# Designing a minibinder for Allobaculum 5-formyltetrahydrofolate cyclo-ligase

Target sequence: MIDRSEWIEKRKQISSRDLKNEQIARRILPFLKASSCIGYFYPVRQEADIFSLRDPGWTFVLPRVLDKTKMAFYDSTILKPGGFGIPEPVSDEEIVPDVLVIPLLVFCDGYRIGYGGGYYDRYLEKHPECLRIGIAFDEQEGQFEPESWDQRLDWIITPTRTLHYDRNGQ

Starting minibinder: DMEEQLFKIFGFFEINGGGDLEDMKKALKIFKEKYNLSDEQFELIIKLAEEMFSGPDFTNDKLFEVIEELKKL

Folding the sequences together gives this model.
Amino acid sequence: MIDRSEWIEKRKQISSRDLKNEQIARRILPFLKASSCIGYFYPVRQEADIFSLRDPGWTFVLPRVLDKTKMAFYDSTILKPGGFGIPEPVSDEEIVPDVLVIPLLVFCDGYRIGYGGGYYDRYLEKHPECLRIGIAFDEQEGQFEPESWDQRLDWIITPTRTLHYDRNGQ
Amino acid sequence: DMEEQLFKIFGFFEINGGGDLEDMKKALKIFKEKYNLSDEQFELIIKLAEEMFSGPDFTNDKLFEVIEELKKL
Repeated sequence: MIDRSEWIEKRKQISSRDLKNEQIARRILPFLKASSCIGYFYPVRQEADIFSLRDPGWTFVLPRVLDKTKMAFYDSTILKPGGFGIPEPVSDEEIVPDVLVIPLLVFCDGYRIGYGGGYYDRYLEKHPECLRIGIAFDEQEGQFEPESWDQRLDWIITPTRTLHYDRNGQ
Repeated sequence: DMEEQLFKIFGFFEINGGGDLEDMKKALKIFKEKYNLSDEQFELIIKLAEEMFSGPDFTNDKLFEVIEELKKL
């Protein structure tokens, strides 16, 4: 059983984050260059993050929580302050990205631990053609057993590794 | 409406990598004011946010449970 508070504190203590983010950006570059539409996330300060290092020619779309179970991605050209001081895309036209860049707290063997709501697992199940790329610092590697419904990623990219997984069991 | 908005706040922090509990608490303070929650109701929500960041046991089932308790208060 993973203790989220332990791993959140561990992530806070990671040093040299700017250099590590640059190393991740360099490794993920071939995947992003091949994409027409990249699903990203809105960084809240402690994640591995390559947004500031992106090529301006790439199309990034950002997520919105729709209800208790669903999320979707939207054009991010214009963001507004949402209710409660959190930003959200202005657009209401849903876009399905071809590459998803997924934040995580802990990874193991292509699986990830997040915060328990299951939004990404449900999205990935619904959109199996999306290329699934997790980004993380190396310190976020842990040990845990996935649940049967957990969705394996295709790649996990760290400052030092480009890890590939065959999510179809091959 | 209030239930939907609470899921959106918790969901935002989940899908964007969890972030900082203090940023989440700021959003929840605004939520408290908008819906005129009592201190007792707010305490339930804050405890759940702390569980999201501290414990292996957080799930959306716990959020559903807290929402039902809020309706009773």

All structures and outcomes here are computed, not measured in experiments.

## Helix 1 and its neighbors

Q: What do I15A in the binder's helix 1 and A27I in helix 2 do?

A: Predicted affinity decreases. Ile15 nestles among the target's Pro63, Val65, Met71, Tyr119 and Tyr120, whereas alanine keeps only the backbone hydrogen bond to Tyr120. Ile27 meets target Phe84 as alanine did. The emptied hydrophobic pocket is the likelier cause, though the edits are not separated.

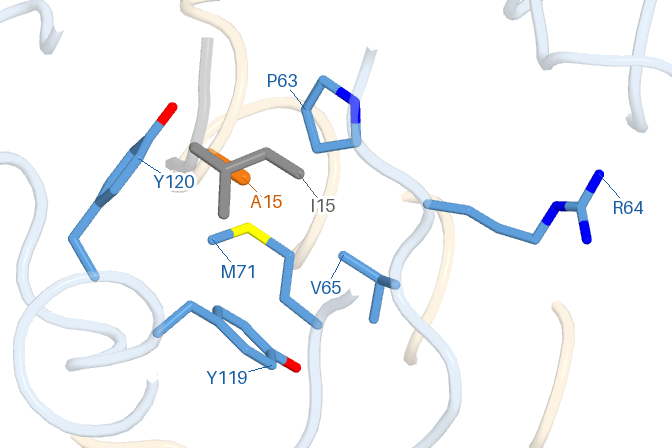
I15A beside target Pro63, Val65, Met71, Tyr119 and Tyr120, with the old side chain gray, the new one orange and target residues blue. The close-ups each come from a single predicted structure, whose polar contacts are dashed; the description keeps to bonds found in a majority of the models.

Q: What about E14D and I15V, both in helix 1?

A: Predicted affinity increases, and this design becomes the parent. Valine is smaller than isoleucine but still branched, and keeps the same pocket contacts. Glu14 hydrogen-bonds to the target backbone at Gly117, Gly118 and Tyr119; the shorter Asp14 bonds at Tyr115 and Gly117. Either edit could be responsible.

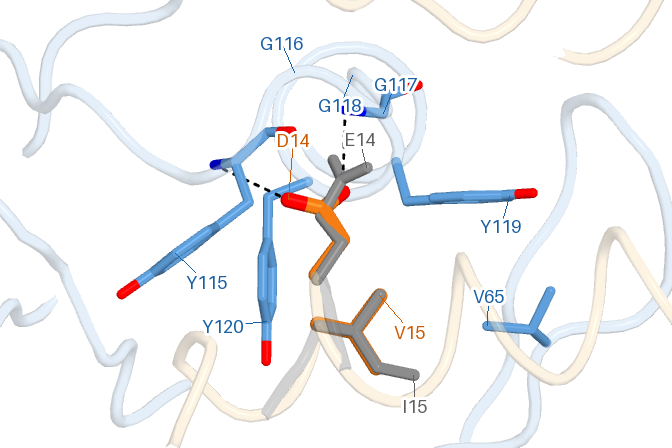
I15V and E14D with target Val65, Tyr115, Gly117, Tyr119 and Tyr120.

Q: How does a design with E4V and N16Y in helix 1, F31K in helix 2 and P56R in the loop after helix 3 fare?

A: It scores far below the parent, and no reliable binding mode emerges. In the parent, Asn16 hydrogen-bonds to the backbone of target Tyr42, and Phe31 lies against target Phe84. A bulky tyrosine may crowd the first site, and a charged lysine may suit the second poorly, but neither is tested alone.

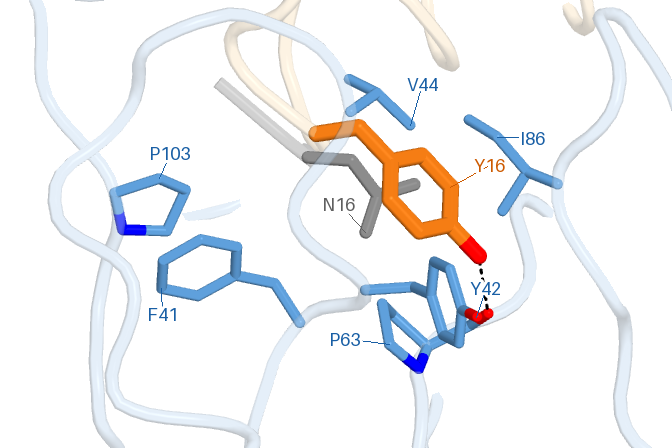
N16Y near target Phe41, Tyr42, Val44 and Pro103.

Q: What happens with K8E and N16S in helix 1, F53V in helix 3 and F58Y in the following loop?

A: Predicted affinity is lower. Ser16 still touches target Tyr42 but lacks asparagine's hydrogen bond. Glu8 gives up lysine's packing with target Val65 and Leu66, and Val53 loses phenylalanine's with target Ile8 and Tyr115. Tyr58 stays against target Gly116. Several shortened side chains may share the cost.

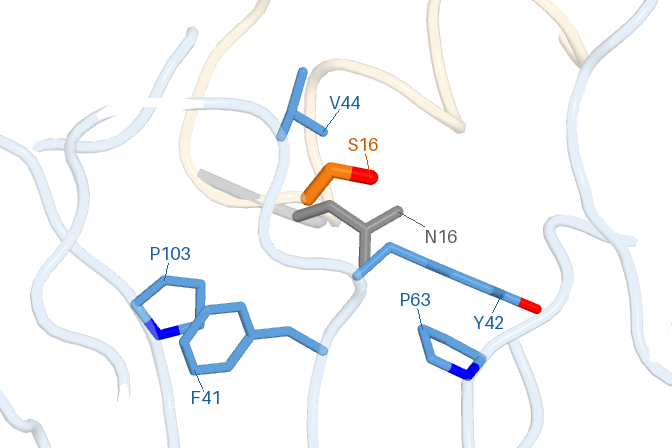
N16S among target Phe41, Tyr42, Val44 and Pro63.

## The target's N-terminus and glycine-rich loop

Q: What follows from E4N in helix 1, A27S in helix 2, and the loop edits P56S and F58Y?

A: The design scores above the parent and replaces it. Asn4 reaches target Asp67, where a neutral amide may be more welcome than an acid. Ser27 adds a hydrogen bond to the backbone of target Phe84. Ser56 trades proline's contact with target Met1 for a backbone hydrogen bond to Arg4, while Tyr58 remains against target Gly116. The credit cannot be divided.

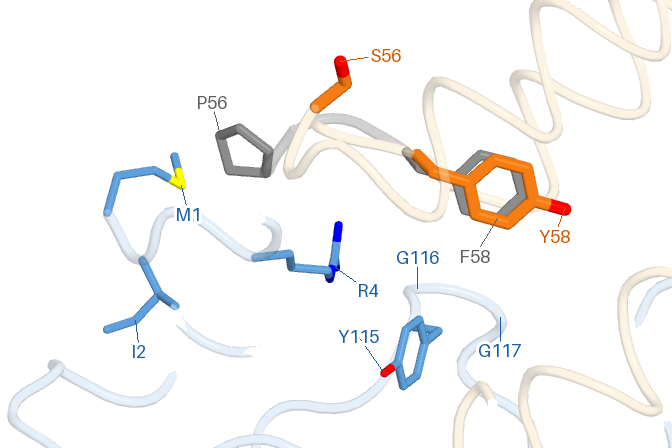
F58Y and P56S near target Met1, Arg4, Tyr115 and Gly116.

Q: What is the effect of D14G in helix 1 with F64L in helix 4?

A: Predicted affinity decreases. Glycine has no side chain to replace aspartate's hydrogen bonds to the backbone of target Tyr115 and Gly117, and it tends to destabilize helices. Leu64 only grazes target Lys68, which the phenylalanine ring rested against. Both losses may matter.

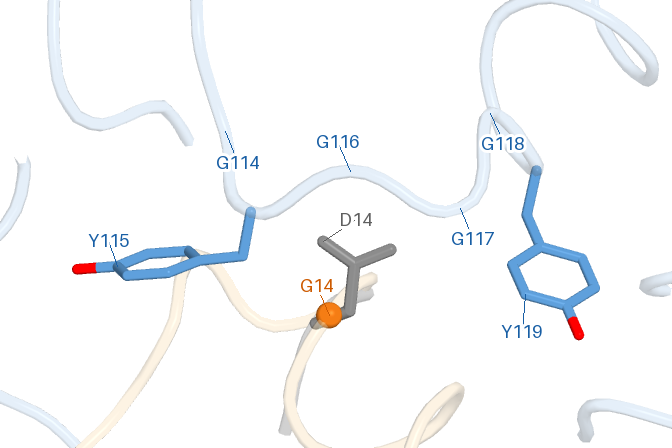
D14G beside the target loop from Gly114 to Tyr119.

Q: What does F53L, at the end of helix 3, do by itself?

A: Predicted affinity is higher, so this becomes the parent. Leucine loses contact with target Ile8 but keeps Tyr115, which the earlier valine did not. Nearby, binder Gly55 and Ser56 form new hydrogen bonds with target Ser5, and Ser56 also with Asp3. Leucine may let this loop settle while remaining long enough to reach the tyrosine.

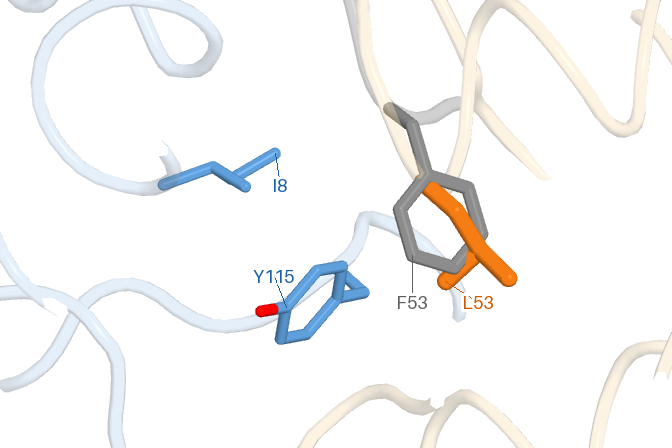
F53L with target Ile8 and Tyr115.

## Around the first loop

Q: What comes of G11S in helix 1, D20H in the loop after it, and D61E and F64K in helix 4?

A: Predicted affinity is much lower. Ser11 gains a hydrogen bond to target Tyr119, but His20 abandons the salt bridge with target Arg45 for contacts with Lys12 and Gln46. Glu61 loses the salt bridge with target Lys68, and Lys64 replaces the ring beside that lysine with a like charge. Poorer charge pairing is a plausible cause.

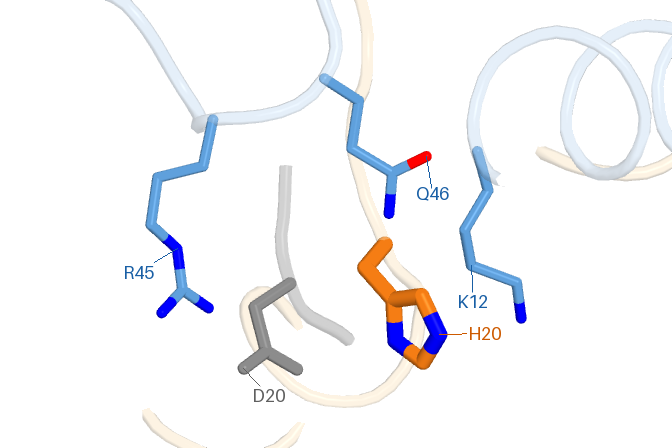
D20H near target Lys12, Arg45 and Gln46.

Q: How does N16G, at the end of helix 1, compare?

A: It scores far below the parent. Asparagine's hydrogen bond to the backbone of target Tyr42 disappears, along with its packing against Tyr42 and Val44. Neighboring binder Gly17 also loses its bond to target Arg11. This lone edit suggests that the amide anchors the turn out of the helix.

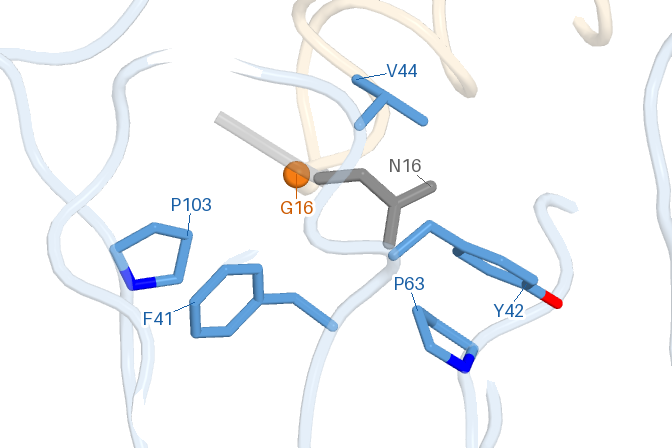
N16G among target Phe41, Tyr42, Val44 and Pro103.

Q: What does G18H do in the first loop?

A: Predicted affinity decreases. Gly18 only brushes target Arg11, Val44 and Tyr115, whereas histidine settles against Val44. However, binder Gly55 and Ser56 lose their hydrogen bonds to the target's N-terminal stretch. Extra bulk here may shift the binder as a whole.

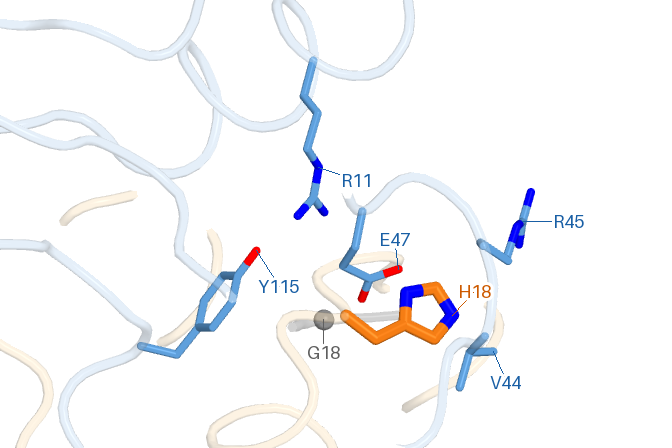
G18H near target Arg11, Val44, Arg45 and Tyr115.

Q: What about Q5R, G11D and N16D in helix 1, together with the loop edit Y58A?

A: Predicted affinity is far lower, and the binder finds no dependable placement. In the parent, Gln5 meets target Phe84, Gly11 sits near target Val65 and Tyr119, and Tyr58 covers target Gly116. Asp16 lacks the amide donor that Asn16 offers the target's Tyr42 backbone. Burying new charges could be costly, but the cause remains uncertain.

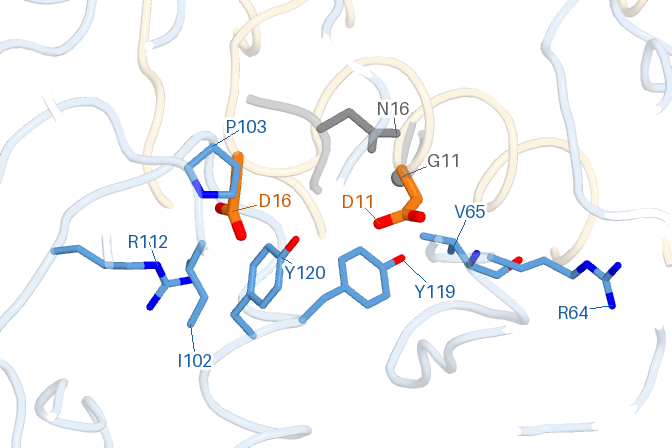
N16D and G11D, laid onto the parent's pose, near target Arg64, Val65, Pro103 and Tyr119.

## The rim of the interface

Q: How does S54Y, at the tip of helix 3, fare?

A: It scores below the parent. Tyrosine presses against target Ser5 and Ile8, which serine merely skims, but the hydrogen bonds from binder Gly55 and Ser56 to target Asp3 and Ser5 are lost. The ring may hold that loop away.

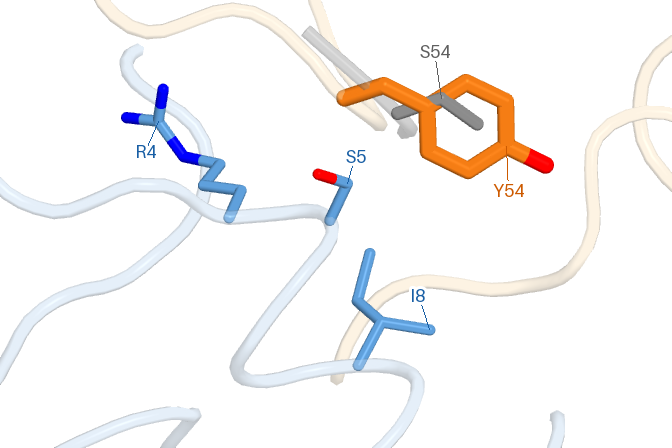
S54Y with target Arg4, Ser5 and Ile8, with the old binder laid onto the new pose.

Q: What happens with N4H in helix 1, G19A in the first loop, and S27Q and K34W in helix 2?

A: Predicted affinity decreases sharply. His4 loses target Asp67, and the longer Gln27 meets target Ile86 instead of hydrogen-bonding to Phe84. Trp34 keeps lysine's contact with target Phe84, and Ala19 gains a backbone bond to target Tyr115. The lost contacts may outweigh that gain, though no edit is isolated.

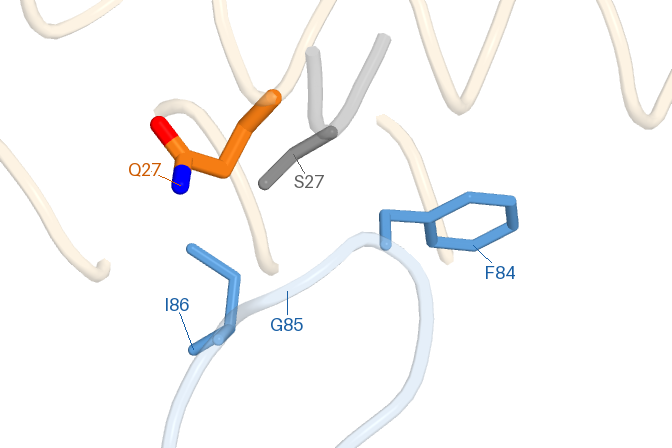
S27Q beside target Phe84, Gly85 and Ile86.

Q: What if N4D, G18I, S27V and S54Y, spread over the same regions, come together?

A: The design scores far below the parent. Asp4 loses target Asp67, perhaps through charge repulsion, and Val27 has no hydroxyl for the target's Phe84 backbone. Ile18 gains contacts with target Arg11 and Tyr115, and Tyr54 leans on target Ser5. S54Y already lowers predicted affinity alone, so it may contribute here.

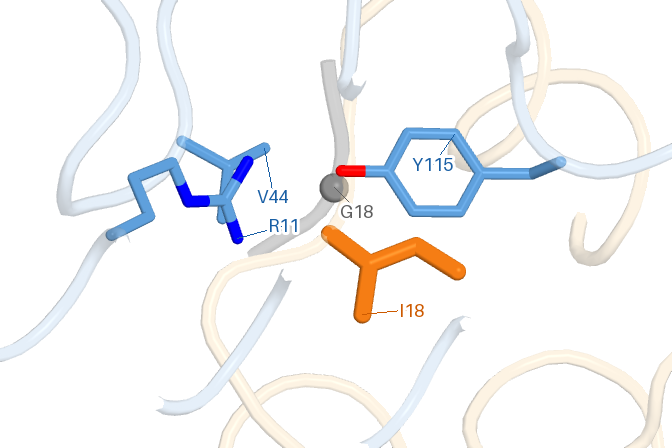
G18I with target Arg11, Val44 and Tyr115.

Q: What does D20E do in the first loop?

A: Predicted affinity is essentially unchanged, and the parent stays. The longer acid exchanges the salt bridge with target Arg45 for a hydrogen bond to Gln46. That bridge thus seems replaceable, and its loss alone is unlikely to explain the earlier design containing D20H.

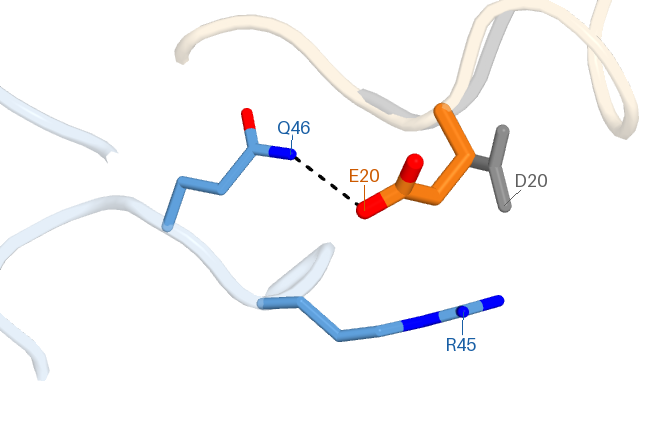
D20E beside target Arg45 and Gln46.

Q: And K8R in helix 1?

A: It scores about level with the parent and is not carried forward. Both long, positive side chains only skim target Val65, Leu66 and Ile86, so the swap changes little.

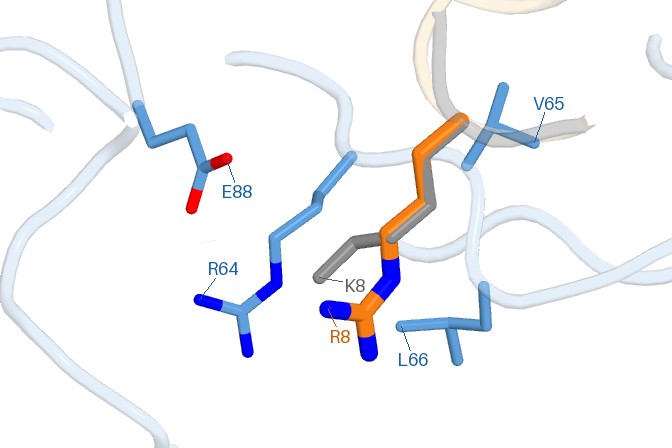
K8R near target Arg64, Val65, Leu66 and Glu88.

Q: What results from G18I in the first loop with F64W in helix 4?

A: Predicted affinity is much lower. Ile18 forms backbone hydrogen bonds to target Arg11 and Tyr115, but binder Gly17 loses Arg11 and binder Leu53 loses Tyr115. Trp64 largely forfeits phenylalanine's contact with target Lys68. As with G18H, added bulk may displace neighboring contacts, although the tryptophan could also be responsible.

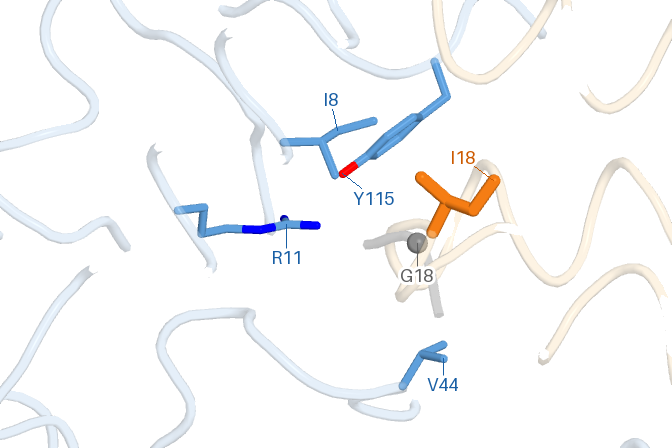
G18I among target Ile8, Arg11, Val44 and Tyr115.

## The whole interface

The best design carries E4N, E14D, I15V, A27S, F53L, P56S and F58Y. Its predicted affinity is far higher than that of the start, and its interface is modelled with confidence.

Final sequence: DMENQLFKIFGFFDVNGGGDLEDMKKSLKIFKEKYNLSDEQFELIIKLAEEMLSGSDYTNDKLFEVIEELKKL

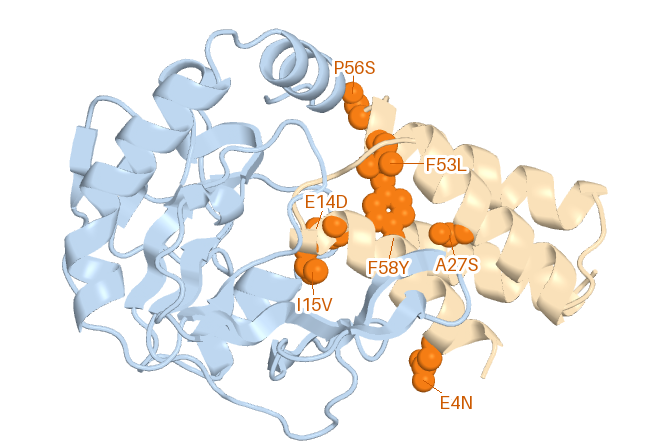
The final complex, with the target pale blue, the binder pale orange and side chains that differ from the start as orange spheres.

The predictions favor a binder anchored by the end of helix 1: aspartate at 14 for the target's glycine-rich loop, a branched hydrophobic residue at 15 for the pocket by target Tyr120, and asparagine at 16 for the target's Tyr42 backbone. Binder Phe12, Ile9, Ile30 and Phe31 supply further hydrophobic packing around target Tyr42, Phe84 and Ile86, though none is tested alone.

They also favor leucine at 53 against target Tyr115, and small residues at 18 and 54, which appear to preserve the loop's hydrogen bonds to the target's N-terminus. With less certainty, they support binder Asn4, Ser27, Ser56 and Tyr58, plus Asp61 and Phe64 beside target Lys68. Position 8 accepts lysine or arginine, and 20 accepts either acid. They argue against replacing Asn16, shrinking 14 or 15 to glycine or alanine respectively, and adding bulk at 18 or 54.